# Changes to an antibody Fv against a bacterial GIY-YIG nuclease family protein

Target, a GIY-YIG nuclease family protein: MEGLYSVYMVRCSDGSLYTGYTVDVARRVASHNAGTGARYTRSRRPVSLAAEAAFPTRHEAMRAEALIKRLDRAEKLALTRLYGVDPDRFRAAVAALIA

Starting Fv, numbered sequentially along each chain: VH: QVQLVQSGAEVKKPGASVKVSCKGSGYFFRLYLIHWVRQAPGQRLEWIGEILPRKKIIKYNQKFKGRVTLTVDISASTAYMELSSLRSEDTAVYYCARGFFFLPADIWGQGTLVTVSS VL: DVVMTQSPLSLPVTPGEPASISCRSSQSIYESNGLYNLNWYLQKPGQSPQLLIYGASFRFSGVPDRFSGSGSGTDFTLKISRVEAEDVGVYYCMQSTKSPHTFGQGTKVEIK

A model of the two together, with the target as the first chain:
Amino acid sequence: MEGLYSVYMVRCSDGSLYTGYTVDVARRVASHNAGTGARYTRSRRPVSLAAEAAFPTRHEAMRAEALIKRLDRAEKLALTRLYGVDPDRFRAAVAALIA
Amino acid sequence: QVQLVQSGAEVKKPGASVKVSCKGSGYFFRLYLIHWVRQAPGQRLEWIGEILPRKKIIKYNQKFKGRVTLTVDISASTAYMELSSLRSEDTAVYYCARGFFFLPADIWGQGTLVTVSS
Amino acid sequence: DVVMTQSPLSLPVTPGEPASISCRSSQSIYESNGLYNLNWYLQKPGQSPQLLIYGASFRFSGVPDRFSGSGSGTDFTLKISRVEAEDVGVYYCMQSTKSPHTFGQGTKVEIK
Repeated sequence: MEGLYSVYMVRCSDGSLYTGYTVDVARRVASHNAGTGARYTRSRRPVSLAAEAAFPTRHEAMRAEALIKRLDRAEKLALTRLYGVDPDRFRAAVAALIA
Repeated sequence: QVQLVQSGAEVKKPGASVKVSCKGSGYFFRLYLIHWVRQAPGQRLEWIGEILPRKKIIKYNQKFKGRVTLTVDISASTAYMELSSLRSEDTAVYYCARGFFFLPADIWGQGTLVTVSS
Repeated sequence: DVVMTQSPLSLPVTPGEPASISCRSSQSIYESNGLYNLNWYLQKPGQSPQLLIYGASFRFSGVPDRFSGSGSGTDFTLKISRVEAEDVGVYYCMQSTKSPHTFGQGTKVEIK
């Protein structure tokens, strides 16, 4: 199923992870690096995409963002590693988290 | 301060049942699997099963199916393992452990010694 | 069940020296997502197991970098580059790809 809304994670310059949702991941990452994205990332540029997954509804993407933010750092790192191996498994993992 | 705290040691006779509790704190309990693992004296660790609290999806080691029941009380952040028809070879330390669903268990309880003696 | 076989079962070491532990599975534990769900635990005397390595090679958060894991197929290795006194205990490999999850026999690491 093709999705319109994405949850994404970026790796910041200090090694920290930032989670958000958007309709255009590439544009949002560019906004972070331009300093117009979020307060958290402004002082931690550059950021790079660590993971992304698209969902058909805004609610799903927002719920994914909210629940990923509640995970411990170890789980967040493991999700980004899963994405690096297989983006489809990352999406499946996030879909399972929000179901 | 993620923590799993288990109920205390139990002494049981053959044929009885035991129910071990495992209370989680310091994390979002319903999102993590709870695994149960035992270790008989001098033996390797043995996986009993797992439960995902928010969906109540349960998997059992077939060796124990029919004698073990895994349950959760999400409002109390507590998981339970009940083992019935106890035998002397069920004497072991029983652990609960949490894990994210694609990761192995990372935080373990302190263990509960269950002794089965006639 | 997948049988996990460790060697050696006893490993006396001198502090500061490297150590290596082998783990072999009786069948492939390859997950369809391209990962081997081969994990390493340390159980120190009187304690619960603690996770060191997951996915064959990923160090868990807070684990010192002297610990490393490697391997593929059915053959896996845990290495400790410089053993410290706090590293004593029993090391277990565990596969979590196939049900039931299964552990190796353990390797007792002790200071000689």

Every complex here is modeled, so both structures and binding outcomes are predictions rather than measurements.

## Heavy Phe100Leu + light Glu31Thr

In the starting design, our first reference, heavy Phe100 in CDR-H3 lies against target Leu71, Glu75, Leu79 and Leu97. Light Glu31 in CDR-L1 has no lasting partner.

The candidate comes out far ahead in the prediction and becomes the reference. Leu100 keeps only the Glu75 contact, while Thr31 hydrogen-bonds to target Arg89. A smaller side chain may seat CDR-H3 better, or the new bond may help, but neither change is isolated.

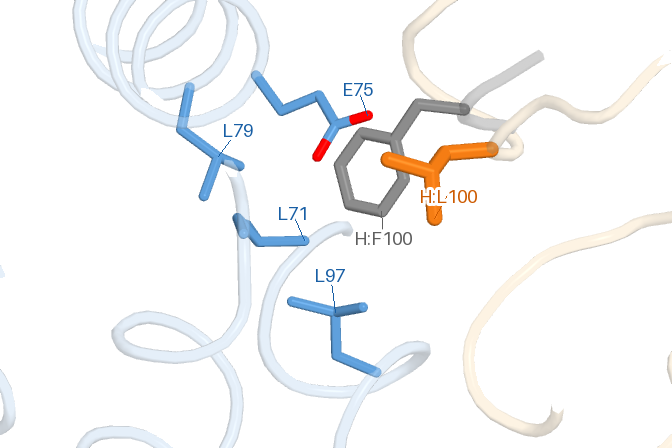
Heavy Phe100Leu, old side chain gray and new orange, with target Leu71, Glu75, Leu79 and Leu97 in blue. Here and below, any dashes link polar atoms that lie close in one sampled model; the description keeps to bonds found in a majority of the models.

## Heavy Phe28Met + Arg98Gly + Phe101Trp + light Ser61Thr

Heavy Phe28 touches target Arg70, heavy Arg98 forms salt bridges with target Asp72 and Glu75, and heavy Phe101 covers target Ala93 and Ala96. Light Ser61 meets target Ala74.

This set falls far behind, with no reliable placement on the target. Losing the salt bridges is one plausible cause.

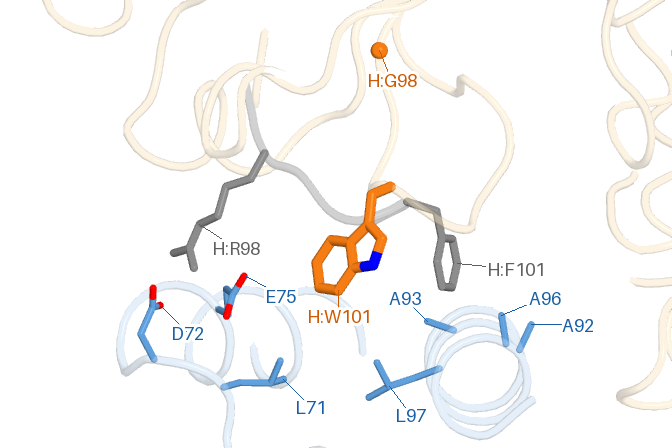
Heavy Phe101Trp and Arg98Gly with target Asp72, Glu75, Ala93 and Ala96.

## Heavy Phe101Leu

Here only the ring over target Ala93 and Ala96 is replaced. The prediction puts the candidate far behind and leaves its docking uncertain. In this version of the loop, leucine may cover those small alanines too poorly.

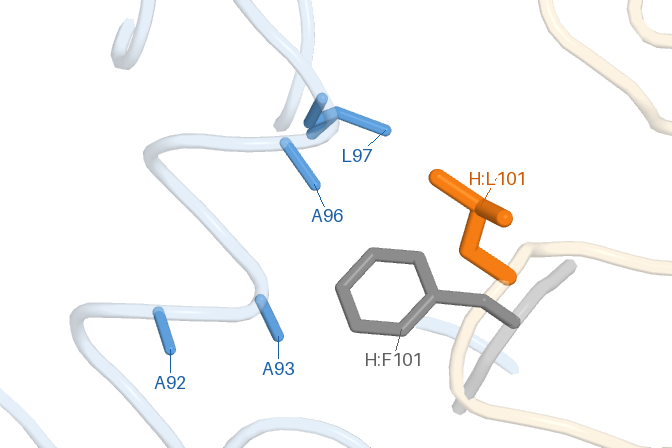
Heavy Phe101Leu beside target Ala92, Ala93, Ala96 and Leu97.

## Heavy Phe101Leu + Phe102Trp + light Phe58Tyr + Thr97Phe

The same leucine returns with company. Heavy Phe102 touches target Ala78, Leu79 and Ala93, light Phe58 touches target Arg81 and Val85, and light Thr97 makes no steady contact.

The combination comes out ahead and is carried forward. Trp102 keeps the old ring's partners, adds target Leu71, Leu82 and Leu97, and hydrogen-bonds to the target's Glu75 backbone. Leu101 only grazes target Ala96, Tyr58 retains Arg81, and Phe97 remains unengaged. The larger indole plausibly compensates for Leu101, so a change that hurts alone can be tolerated in another context.

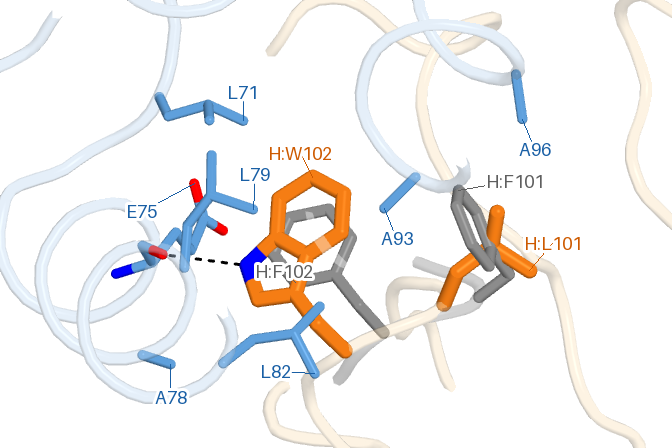
Heavy Phe102Trp and Phe101Leu with target Leu71, Glu75, Leu79, Leu82 and Ala96.

## Heavy Tyr32Asp + Trp102Tyr + light Asn33Asp + Tyr58Trp

Besides the new tryptophan, this replaces heavy Tyr32 and light Asn33, which hydrogen-bond to target Glu75 and Asp86 respectively, and light Tyr58, which rests on target Arg81.

It lands far behind, without a trustworthy modeled complex. Both aspartates would face target acids, so repulsion may contribute.

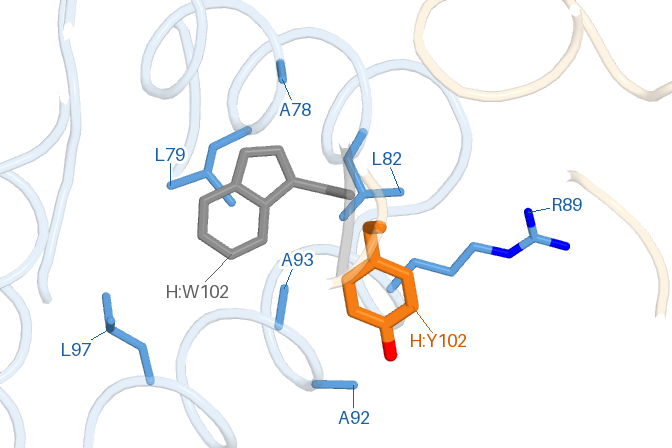
Heavy Trp102Tyr among target Ala78, Leu79, Leu82, Ala93 and Leu97.

## Heavy Arg54Phe

Heavy Arg54 in CDR-H2 hydrogen-bonds to the backbone of target Ala99 but sits near the similarly charged target Arg63. Phenylalanine comes out behind in the prediction. Its ring leans on Ala99, suggesting that nonpolar contact is a poor substitute for a flexible, charged side chain here.

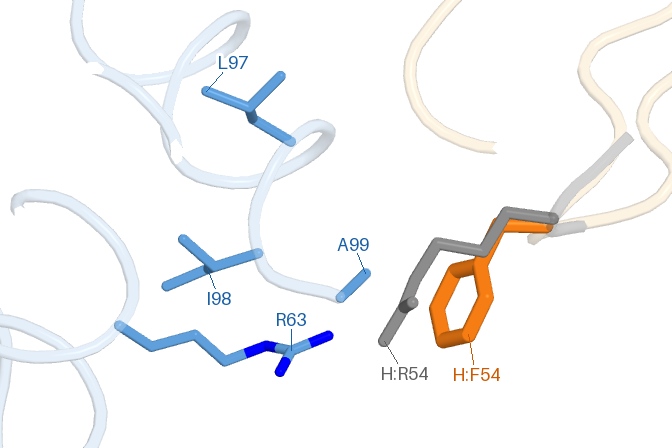
Heavy Arg54Phe near target Arg63, Leu97 and Ala99.

## Heavy Arg54Tyr + Leu103Asp + light Tyr58Ala

Heavy Arg54, bonded to target Ala99, changes again. Heavy Leu103 contacts target Glu75 and Ala78, and light Tyr58 contacts target Arg81.

The candidate trails far behind, and no dependable binding arrangement emerges. An acid beside Glu75 and a missing ring over Arg81 are both suspects.

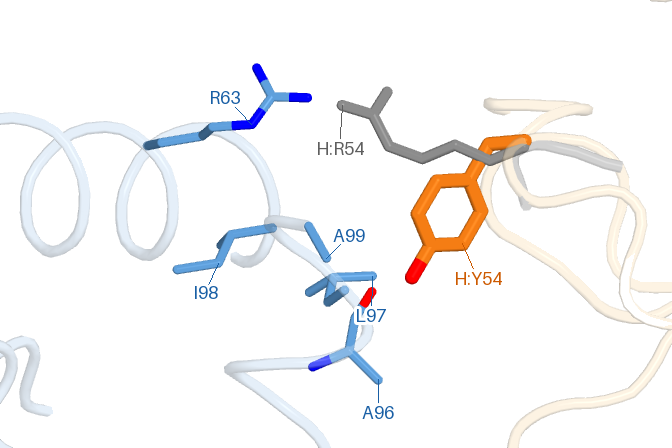
Heavy Arg54Tyr, laid onto the earlier design's pose, with target Arg63 and Ala96 through Ala99.

## Heavy Lys55Tyr

Heavy Lys55 lies against Ala99, the last target residue. Tyrosine puts the design far behind, with its position unresolved. Lysine's charge may suit the chain end, but there are no new contacts to check that against.

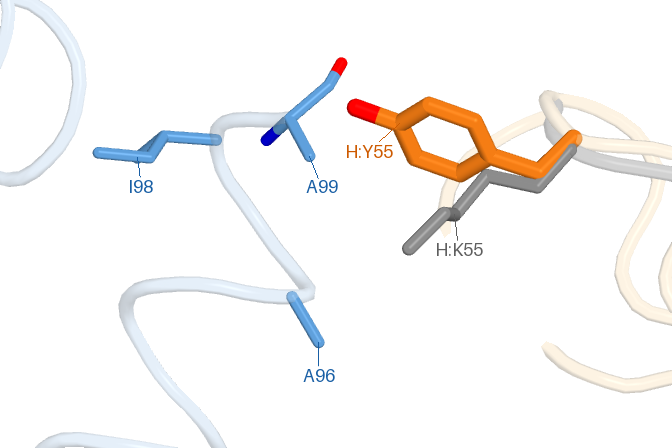
Heavy Lys55Tyr, laid onto the earlier design's pose, with target Ala96, Ile98 and Ala99.

## Heavy Asp106His

Heavy Asp106 in CDR-H3 holds a negative charge close to target Glu75. Histidine comes out ahead in the prediction and joins the reference.

His106 touches and hydrogen-bonds to Glu75, and heavy Arg98 regains a salt bridge to target Asp72. The gain probably comes from turning a repelling neighbor into a bonding partner.

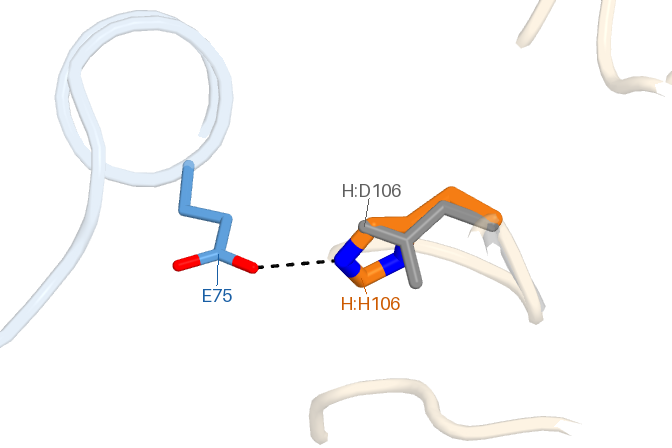
Heavy Asp106His next to target Glu75.

## Heavy Arg54Lys + light Leu35Tyr + Tyr36Gly

Heavy Arg54 now bonds to the backbone of target Leu97. Light Leu35 touches target Ala78, Arg81 and Leu82, while light Tyr36 has no regular partner.

This candidate moves ahead and becomes the reference. Tyr35 lies on target Leu82 and Val85, and neither Lys54 nor Gly36 holds a contact. Light Thr31 and Asn33 gain hydrogen bonds to target Asp86, although the bridge to target Asp72 goes. CDR-L1 may be settling more favorably, but the credit belongs to the set.

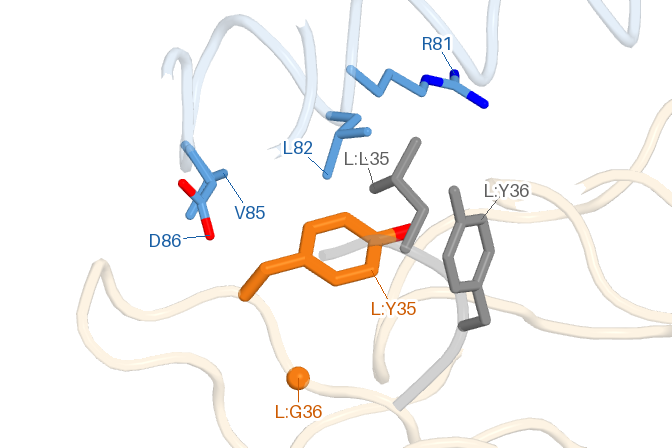
Light Leu35Tyr and Tyr36Gly, the old binder laid onto the new pose, with target Arg81, Leu82, Val85 and Asp86.

## Heavy Leu31Met + light Tyr58Phe

Heavy Leu31 in CDR-H1 touches target Leu67 and Leu97, and light Tyr58 sits on target Arg81. The prediction comes out about level, so the reference stays.

Met31 adds target Arg70 and Leu71, and Phe58 adds target Val85, but heavy Leu100 loses Leu71. The packing seems to be redistributed without improving.

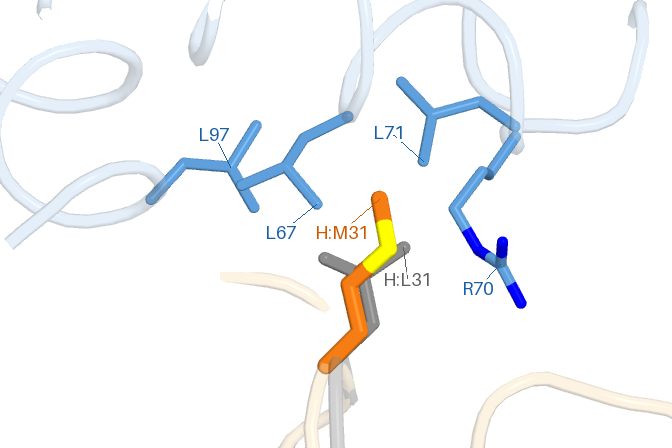
Heavy Leu31Met with target Leu67, Arg70, Leu71 and Leu97.

## Heavy Phe28Tyr

Heavy Phe28 in CDR-H1 rests against target Arg70. Tyrosine roughly ties with the reference and is not kept. It makes the same contact, so the hydroxyl apparently adds little.

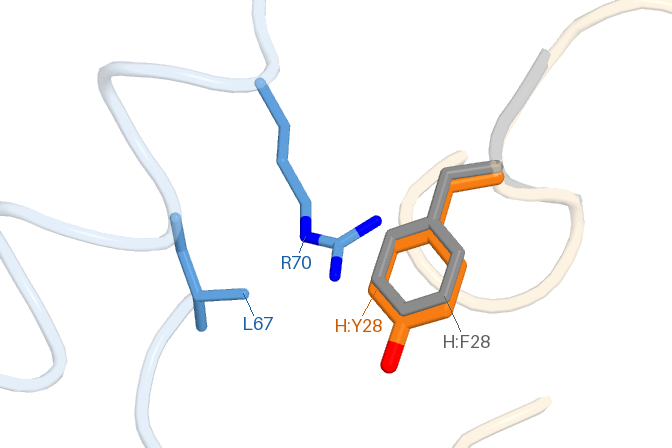
Heavy Phe28Tyr beside target Leu67 and Arg70.

## Heavy Leu31Met + light Thr31Glu + Tyr35Thr

Heavy Leu31 contacts target Leu67 and Leu97. Light Thr31 bonds to target Asp86 and touches target Arg89, while light Tyr35 covers target Leu82 and Val85.

Together the changes come out behind. Met31 spreads as before and Glu31 forms a salt bridge with Arg89, but its position loses the Asp86 bond and Thr35 loses contact. Since methionine was tolerated earlier, the light changes are the likelier cause.

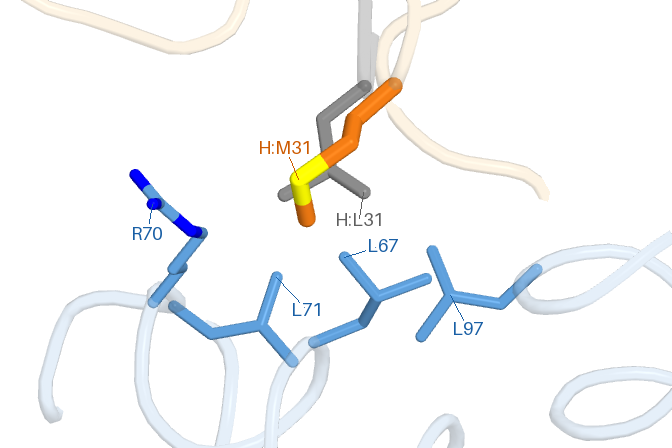
Heavy Leu31Met in this combination, with target Leu67, Arg70, Leu71 and Leu97.

## Light Asn33Asp

Light Asn33 hydrogen-bonds to target Asp86 and Asp88. Aspartate, nearly identical in shape, comes out far behind in the prediction.

It gains a salt bridge to target Arg89 but puts negative charge beside Asp86. Both hydrogen bonds disappear, as does light Thr31's bond to Asp86. Repulsion and lost donors probably outweigh the bridge.

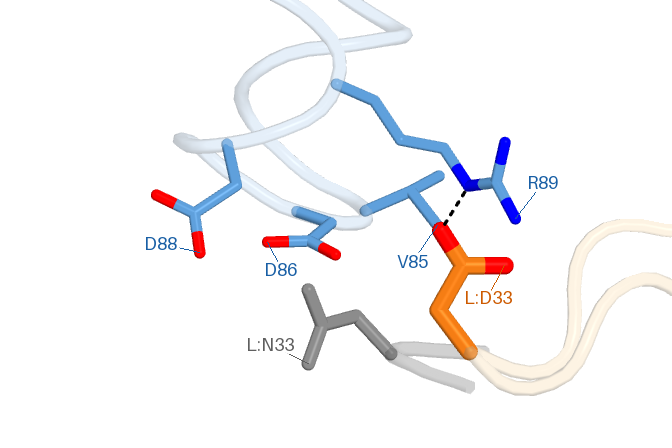
Light Asn33Asp with target Val85, Asp86, Asp88 and Arg89.

## Heavy Arg98Gln + light Gly34Lys + Tyr58Leu + Phe60Gln

Heavy Arg98 pairs with target Glu75. Light Gly34 brushes target Val85, and light Tyr58 and Phe60 lie on target Arg81 and Ala74 respectively.

The candidate ends up far behind. Gln98 and Lys34 find no stable partners, while Leu58 and Gln60 only skim theirs. Losing a salt bridge and aromatic packing together likely explains it.

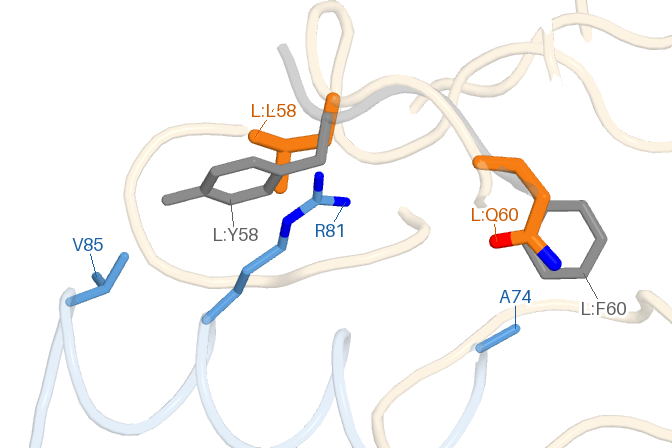
Light Tyr58Leu and Phe60Gln with target Ala74, Arg81 and Val85.

## What this target wants

The best design is the reference established by heavy Arg54Lys + light Leu35Tyr + Tyr36Gly. It also carries heavy Phe100Leu + Phe101Leu + Phe102Trp + Asp106His and light Glu31Thr + Phe58Tyr + Thr97Phe. It comes out far ahead of the start in the prediction, with a confidently modeled interface.

Its sequence: VH: QVQLVQSGAEVKKPGASVKVSCKGSGYFFRLYLIHWVRQAPGQRLEWIGEILPKKKIIKYNQKFKGRVTLTVDISASTAYMELSSLRSEDTAVYYCARGLLWLPAHIWGQGTLVTVSS VL: DVVMTQSPLSLPVTPGEPASISCRSSQSIYTSNGYGNLNWYLQKPGQSPQLLIYGASYRFSGVPDRFSGSGSGTDFTLKISRVEAEDVGVYYCMQSFKSPHTFGQGTKVEIK

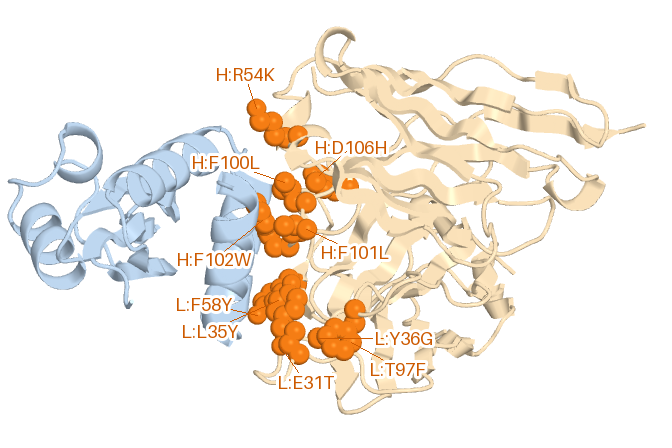
The final complex, target pale blue and binder pale orange, with side chains that differ from the start as orange spheres.

The predictions favor tryptophan at heavy 102 against target Leu71, Ala78, Leu79 and Leu97, with leucines at heavy 100 and 103. Around target Glu75, they favor donors and positive charge: heavy Tyr32, Arg98 and His106. On the light chain, they favor neutral donors at 31 and 33 facing target Asp86, and aromatic rings at 35, 58 and 60 over target Leu82, Arg81 and Ala74 respectively. Many of these preferences rest on combined changes.

The single changes give the clearest warnings. Avoid acids at heavy 106 and light 33, aromatic replacements for the basic residues at heavy 54 and 55, and shrinking heavy Phe101 on its own.